Engineer: How does a nanobody grip a site where exposed hydrophobic side chains lie among acids and an arginine? The target is a FimD/PapC C-terminal domain-containing protein from Gammaproteobacteria.

Target sequence: MVPRANQPVLVNFETTEGTPVFFELQNTNLPPLGTDVFDKDNQMIGVVAQGGKIYSRGIADKGQLHIKWNNHSCKATYQVPVQNNTGRPVVVPVYCEFY

Starting nanobody: EVQLVESGGGLVQPGGSLTLSCAASGSISRINLMAWYRQAPGKKRELVAGITDVGETFYMDSVKGRFTISRDNAKNSVYLQMNSLRAEDTAVYYCAARIRLDGRRDGAGLYWGQGTLVTVSS

In silico complex, binder last:
Amino acid sequence: MVPRANQPVLVNFETTEGTPVFFELQNTNLPPLGTDVFDKDNQMIGVVAQGGKIYSRGIADKGQLHIKWNNHSCKATYQVPVQNNTGRPVVVPVYCEFY
Amino acid sequence: EVQLVESGGGLVQPGGSLTLSCAASGSISRINLMAWYRQAPGKKRELVAGITDVGETFYMDSVKGRFTISRDNAKNSVYLQMNSLRAEDTAVYYCAARIRLDGRRDGAGLYWGQGTLVTVSS
Repeated sequence: MVPRANQPVLVNFETTEGTPVFFELQNTNLPPLGTDVFDKDNQMIGVVAQGGKIYSRGIADKGQLHIKWNNHSCKATYQVPVQNNTGRPVVVPVYCEFY
Repeated sequence: EVQLVESGGGLVQPGGSLTLSCAASGSISRINLMAWYRQAPGKKRELVAGITDVGETFYMDSVKGRFTISRDNAKNSVYLQMNSLRAEDTAVYYCAARIRLDGRRDGAGLYWGQGTLVTVSS
């Protein structure tokens, strides 16, 4: 079956069901592999992967990342740029502000 | 309602191989991430390997080159091929899945299996 009505929605993809995102932390003090990442409402939205990258999918196109590990806590404001749906992850640099 | 069932654990000699399997079942709309964690006695649970719904993989440093994670999206299953096993790989291995139900946040979360024991001993 050839999709027809769903293709325009996929082309105009901006939100929670779509593009996988890797956030690249610009910090020098990075959370360990496997650290959970939450949004401002304490919903689990990502996981720390290799090299300080955070894998997320199905998140709002802008918001906050909240990360806690050991005795560190930080938050980052993010905005995911609008892109064509290629199926490849979008890479978004972020800086996590300690608090 | 969502269940993860692991299998494939056992006793193996150093240098040997095992394949772990995990199948997810229940009311599942999307699994964003499937992963294997492990926990040795007296240690924190640690991420071993993960694979995203677009096929990106990541591994803890000590298992890179020895372990390979793969997934079968049609079966909602994840596999961990473990080669060149060492005594320090002895642990209970847990399958984990991050699931996001369609259009609702109240079904999202990280779900865990019961674990399967891997013992590497001569």

Analyst: It has to cover nonpolar surface while giving any buried charge a partner. All structures and binding outcomes here are computed, not measured. Numbering runs sequentially along each chain rather than by an antibody convention, and every substitution is in the binder.

Engineer: What do Leu33Met and Thr52Ile do?

Analyst: The mutant underperforms the starting baseline in silico. Originally, CDR1 Leu33 rests on target Val47 and CDR2 Thr52 on target Tyr55. The mutant has no reliable pose, so its contacts are unknown.

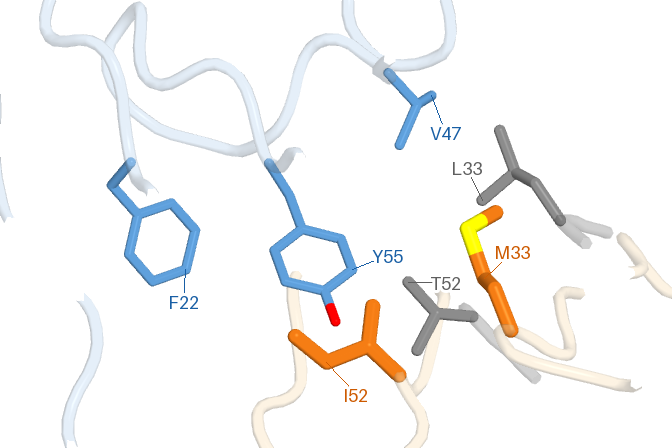
Thr52Ile and Leu33Met, with old side chains gray, new ones orange, and target Phe22, Val47 and Tyr55 blue. Dashes in these pictures mark polar contacts in a single prediction; the discussion ignores those that don't recur across predictions.

Engineer: And Arg30Tyr with Thr52Met?

Analyst: Predicted affinity is lower. Tyrosine cannot reproduce the salt bridge from CDR1 Arg30 to target Glu17, and methionine adds bulk beside target Tyr55. Either could matter, but the mutant's placement is uncertain.

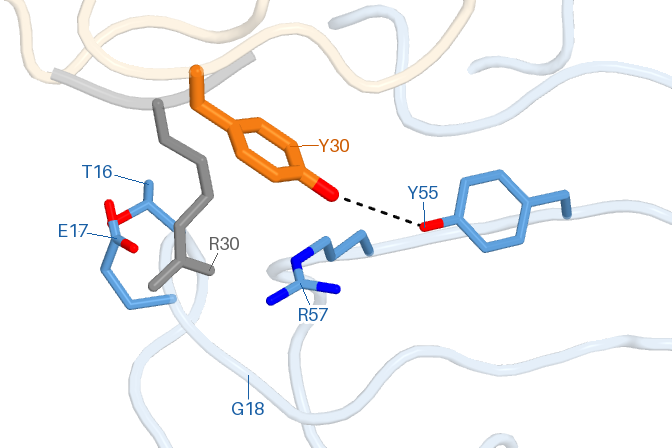
Arg30Tyr with target Glu17, Tyr55 and Arg57.

Engineer: What about Thr52Phe, Glu56Ile and Phe58Asn in CDR2?

Analyst: They are predicted to impair binding. The original residues lie against target Tyr55, Phe22 and Ala49, respectively. Without a dependable new pose, the cause stays open.

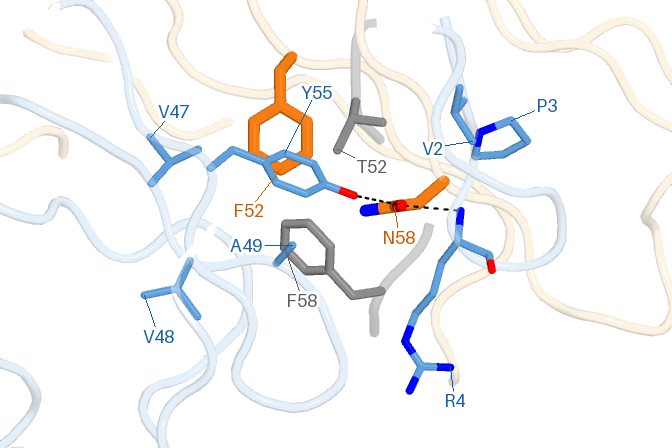
Thr52Phe and Phe58Asn with target Val47, Ala49 and Tyr55.

Engineer: Asp53Phe and Arg100Gln?

Analyst: This mutant is predicted to bind more weakly. CDR2 Asp53 hydrogen-bonds to target Tyr55 and pairs with target Arg57, whereas CDR3 Arg100 only grazes target Gly58. Phenylalanine can form neither polar bond, a plausible cost, though the new pose is unresolved.

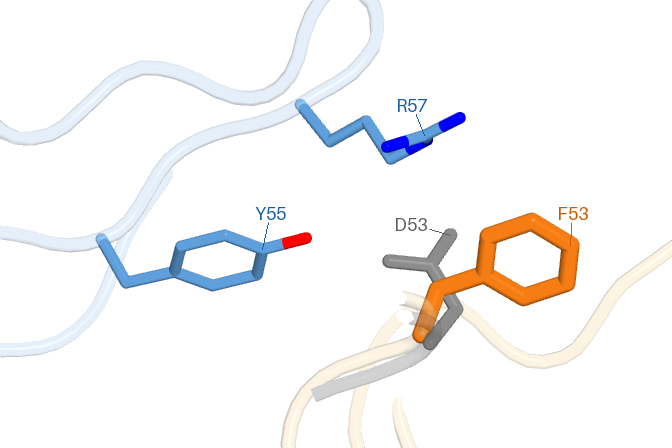
Asp53Phe overlaid on the baseline pose, with target Tyr55 and Arg57.

Engineer: How do Arg30Ser and Val54Pro fare?

Analyst: They are predicted to destabilize the complex. Serine removes the charge facing target Glu17, while proline constrains CDR2 where Val54 meets target Pro20 and Pro89. No trustworthy pose shows the consequences.

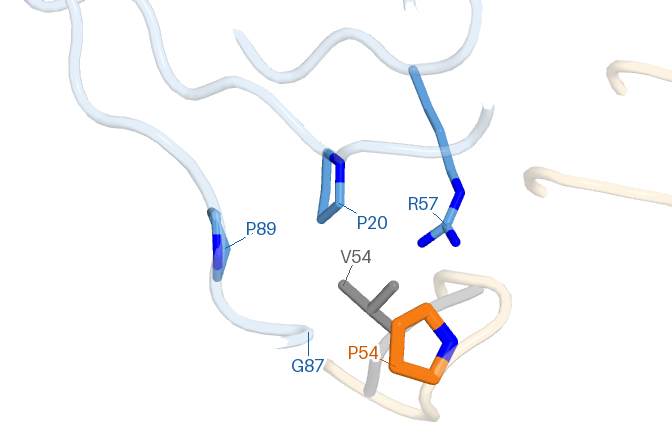
Val54Pro with target Pro20, Arg57 and Pro89.

Engineer: Arg30Asn with Arg98Ile?

Analyst: The pair underperforms in silico. CDR3 Arg98 normally pairs with target Asp36, lies against target Met44 and hydrogen-bonds to the target's Gly46 backbone. Losing both arginines' salt bridges may be responsible, but the new contacts are uncertain.

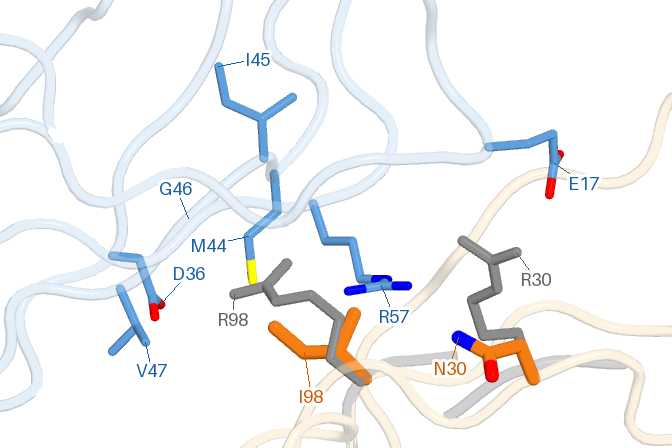
Arg98Ile and Arg30Asn overlaid on the baseline pose, with target Glu17, Asp36 and Met44.

Engineer: And Thr52Ile, Arg98Ile and Arg100Leu?

Analyst: Predicted affinity is lower. The mutant has no settled pose, though isoleucine clearly cannot replace Arg98 as the charged partner of target Asp36. The starting design remains the baseline.

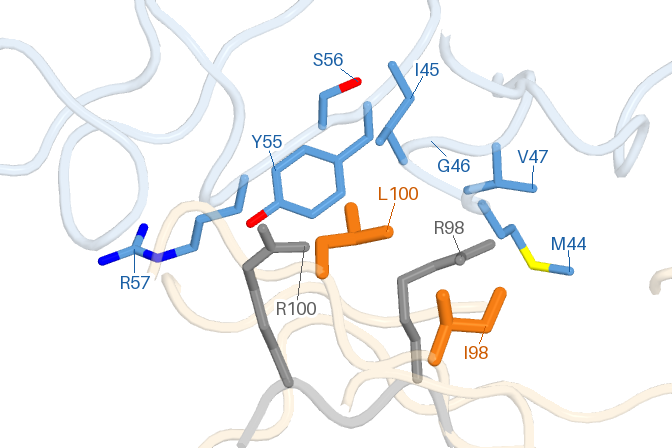
Arg98Ile and Arg100Leu overlaid on the baseline pose, with target Met44, Val47 and Tyr55.

Engineer: What about Arg100Phe and Leu101Arg?

Analyst: This mutant is predicted to bind far more tightly and becomes the baseline. Where Arg100 hardly reaches the target, Phe100 covers its Met44, Ile45, Gly46, Tyr55, Ser56 and Arg57. A flat ring probably suits the strand surface that glycine leaves open.

Leu101 has no consistent contact, but Arg101 lies against target Ile45, pairs backbones with target Met44 and hydrogen-bonds to the target's Gly58 backbone. The pose shifts too, and neither substitution can take sole credit.

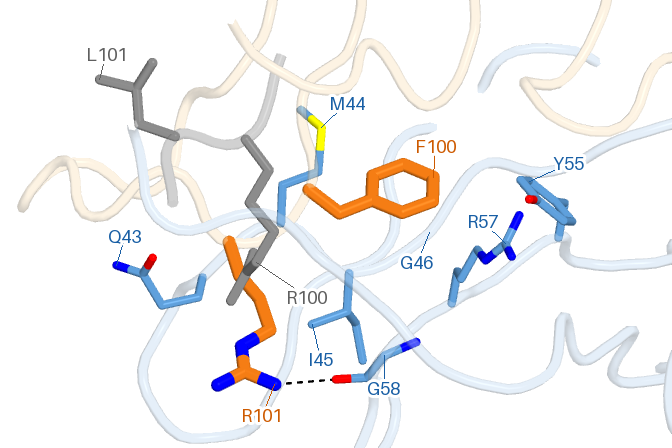
Arg100Phe and Leu101Arg with target Met44, Ile45, Gly46 and Tyr55, the old binder overlaid on the new pose.

Engineer: Val54Ile with Glu56Tyr?

Analyst: They are predicted to improve binding, and both carry forward. In the shifted pose Val54 contacts target Pro20; the larger isoleucine also reaches target Phe22, Tyr55 and Pro89. Tyr56 keeps glutamate's contact with target Phe22. Either may better match this nonpolar patch.

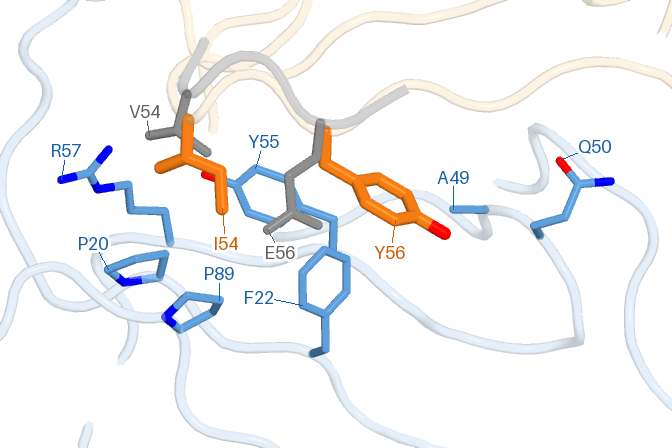
Val54Ile and Glu56Tyr with target Pro20, Phe22, Tyr55 and Pro89.

Engineer: How about Phe100Ile and Asp102Leu?

Analyst: Predicted affinity is far lower. Ile100 merely brushes target Arg57, and as the pose shifts, Arg101 loses its bonds to target Asp39 and Met44. Leu102 meets target Gly58 and Ile59, whereas Asp102 skims target Gln43, but that apparently cannot offset losing the ring's broad coverage.

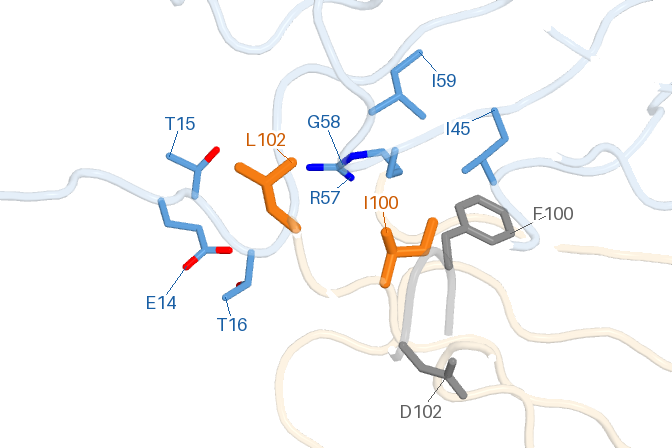
Phe100Ile and Asp102Leu with target Ile45, Arg57, Gly58 and Ile59.

Engineer: Phe58Gln and Tyr59Phe?

Analyst: The mutant underperforms in silico. Binder position 58 still touches target Leu33, Ala49 and Gln50, and position 59 keeps its backbone hydrogen bond to target Gln50. The contacts do not explain the decline.

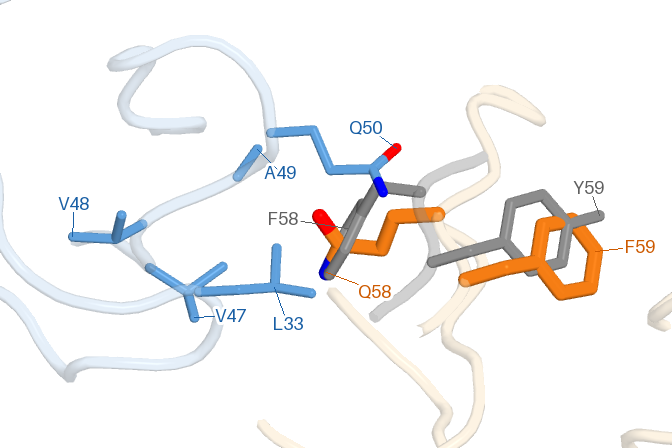
Phe58Gln and Tyr59Phe with target Leu33, Ala49 and Gln50.

Engineer: What do Thr52Arg, Ile54Phe and Arg98Tyr do?

Analyst: They are predicted to destabilize the complex greatly. Larger residues at 52 and 54 may crowd target Tyr55, and tyrosine forfeits the salt bridge to target Asp36. No reliable pose confirms this reading.

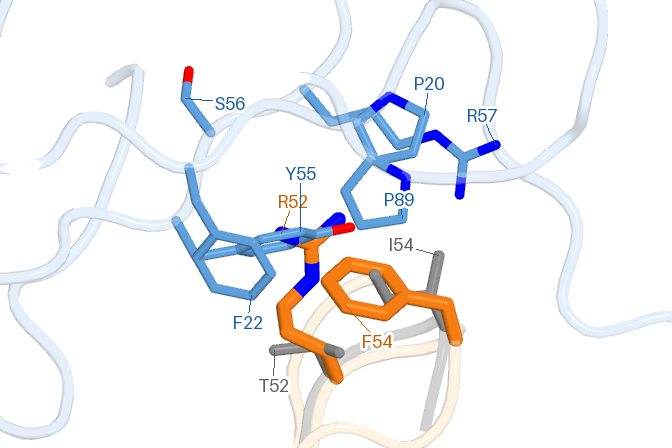
Ile54Phe and Thr52Arg overlaid on the baseline pose, with target Pro20, Phe22 and Tyr55.

Engineer: Asp53Leu with Tyr59His?

Analyst: This mutant is predicted to bind far more weakly. His59 preserves the backbone bond to target Gln50, but Leu53 only grazes target Tyr55 and Arg57. Losing aspartate's hydrogen bond and salt bridge there seems the likelier cause.

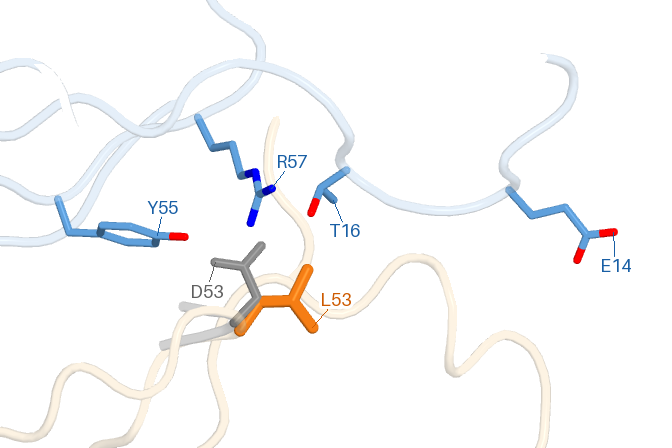
Asp53Leu with target Thr16, Tyr55 and Arg57.

Engineer: And Asp102Asn, Gly103Pro and Leu110Arg in CDR3?

Analyst: The mutant outperforms the baseline in silico and replaces it. Leu110 has no steady contact, whereas Arg110 pairs with target Asp36 and rests on target Phe38 and Met44. Asn102 hydrogen-bonds to the target's Glu17 backbone and meets target Gly58, while Pro103 gives up glycine's backbone bond to target Gln43.

The pose shifts, and Arg101 gains a salt bridge to target Asp41. A more positive loop plausibly suits these acids, though the three effects are inseparable.

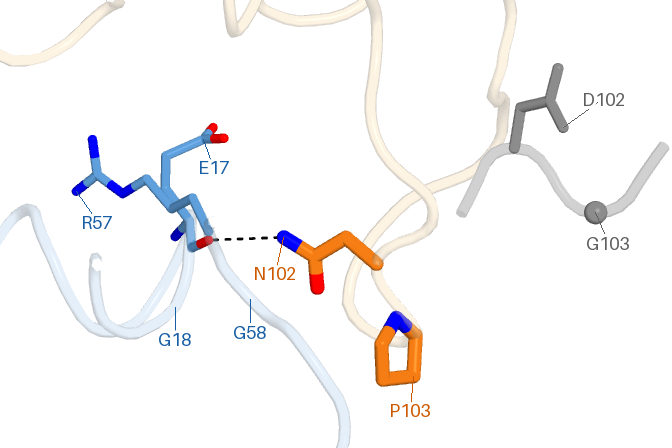
Asp102Asn and Gly103Pro with target Glu17 and Gly58, the old binder overlaid on the new pose.

Engineer: Phe58Gln with Phe100Arg?

Analyst: They are predicted to impair binding severely. Gln58 loses phenylalanine's contact with target Leu33. Arg100 leaves the ring's patch for target Glu17 and Gly58, and Arg101 loses its salt bridges to target Asp39 and Asp41. Where a positive charge sits appears to matter.

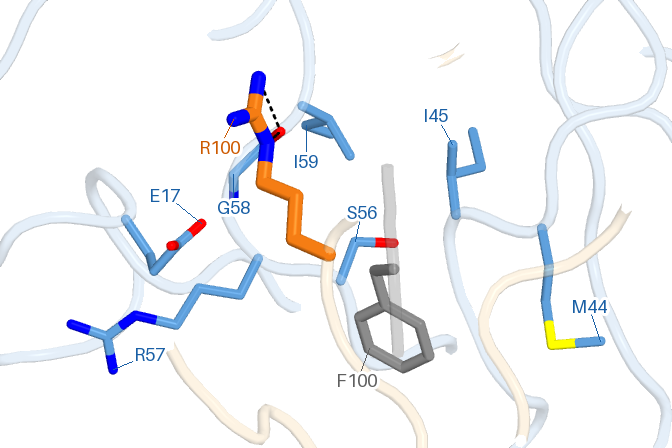
Phe100Arg with target Glu17, Met44, Ile45 and Gly58.

Engineer: How do Leu33Arg and Asn102His fare?

Analyst: Predicted affinity is much lower. Arg33 retains contact with target Val47 and adds a salt bridge to target Asp36, but His102 loses asparagine's hold on target Glu17 and Gly58. The shifted pose also parts framework Tyr37 and Leu47 from target Gly34. These losses may outweigh the new bridge.

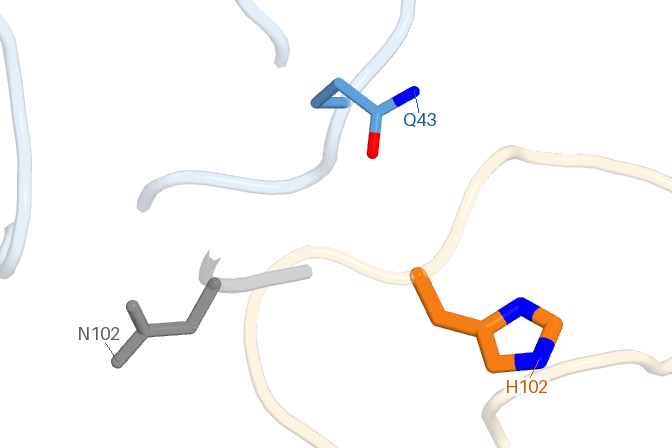
Asn102His with target Gln43.

Engineer: Asp53Tyr, Tyr59Asn and Arg104His?

Analyst: This mutant underperforms by a wide margin in silico. Tyr53 leans on target Arg57 but lacks aspartate's polar bonds, again a likely cost. Asn59 keeps the backbone bond to target Gln50, while His104 loses arginine's contact with target Gly18.

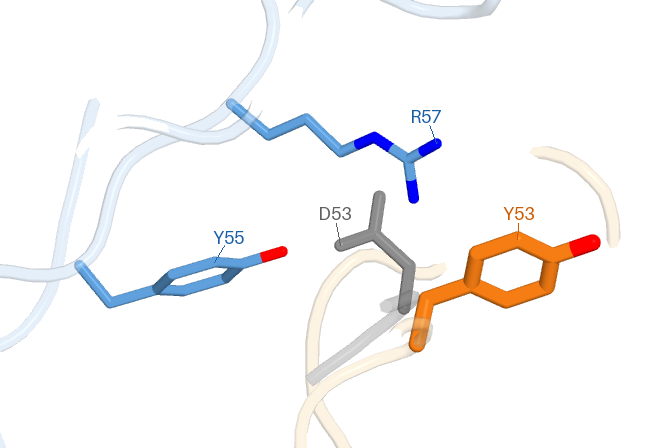
Asp53Tyr with target Tyr55 and Arg57.

Engineer: What about Asp53Glu and Gly109Leu?

Analyst: The mutant is predicted to bind more weakly. Glu53 keeps the bonds to target Tyr55 and Arg57, and Leu109 settles on target Met44, which glycine only skims. However, the pose shifts, separating Arg101 from target Asp41 and Tyr37 from target Gly34. Either larger side chain might displace the binder.

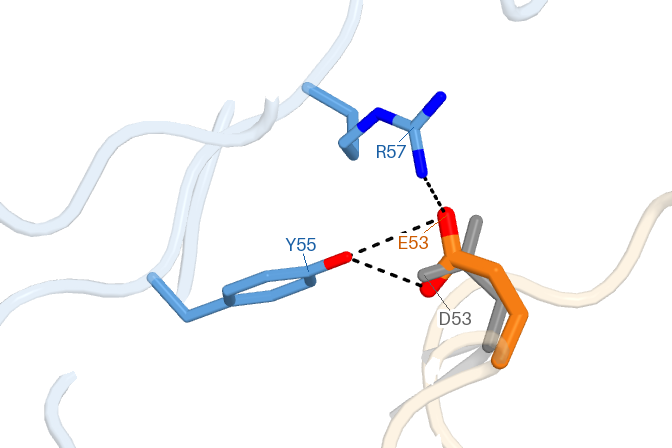
Asp53Glu with target Tyr55 and Arg57.

Engineer: Which design is best overall?

Analyst: The one carrying Val54Ile, Glu56Tyr, Arg100Phe, Leu101Arg, Asp102Asn, Gly103Pro and Leu110Arg. Its predicted affinity is far higher than the starting design's, and its interface is modelled with confidence.

Final sequence: EVQLVESGGGLVQPGGSLTLSCAASGSISRINLMAWYRQAPGKKRELVAGITDIGYTFYMDSVKGRFTISRDNAKNSVYLQMNSLRAEDTAVYYCAARIFRNPRRDGAGRYWGQGTLVTVSS

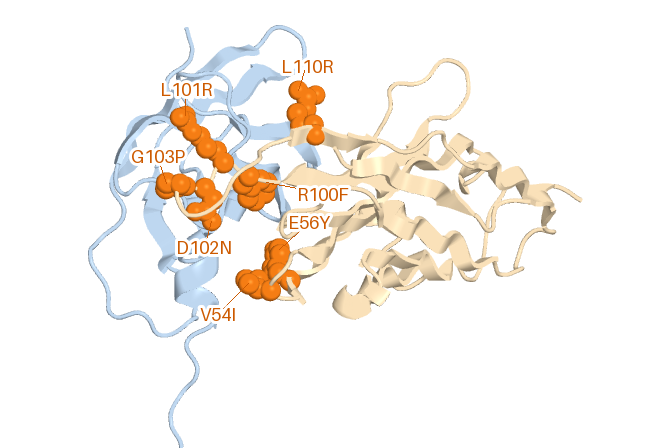
The whole final complex, with the target pale blue, the binder pale orange and substituted side chains as orange spheres.

Engineer: So what does this target want from a binder?

Analyst: The predictions favor an aromatic ring at binder position 100, over the strands around target Gly46, and a short acid at 53, facing target Tyr55 and Arg57. They favor arginines at 98 and 110 for target Asp36 and at 101 for target Asp39 and Asp41, with Asn102 reaching the target's Glu17 backbone. Binder Ile54, Tyr56 and Phe58 supply nonpolar contact around target Pro20, Phe22 and Ala49.

They disfavor mutants that enlarge binder Thr52, replace Arg30, Asp53 or Arg98, or remove the rings at 58 or 100. Because every mutant combines substitutions, each positional preference remains an inference.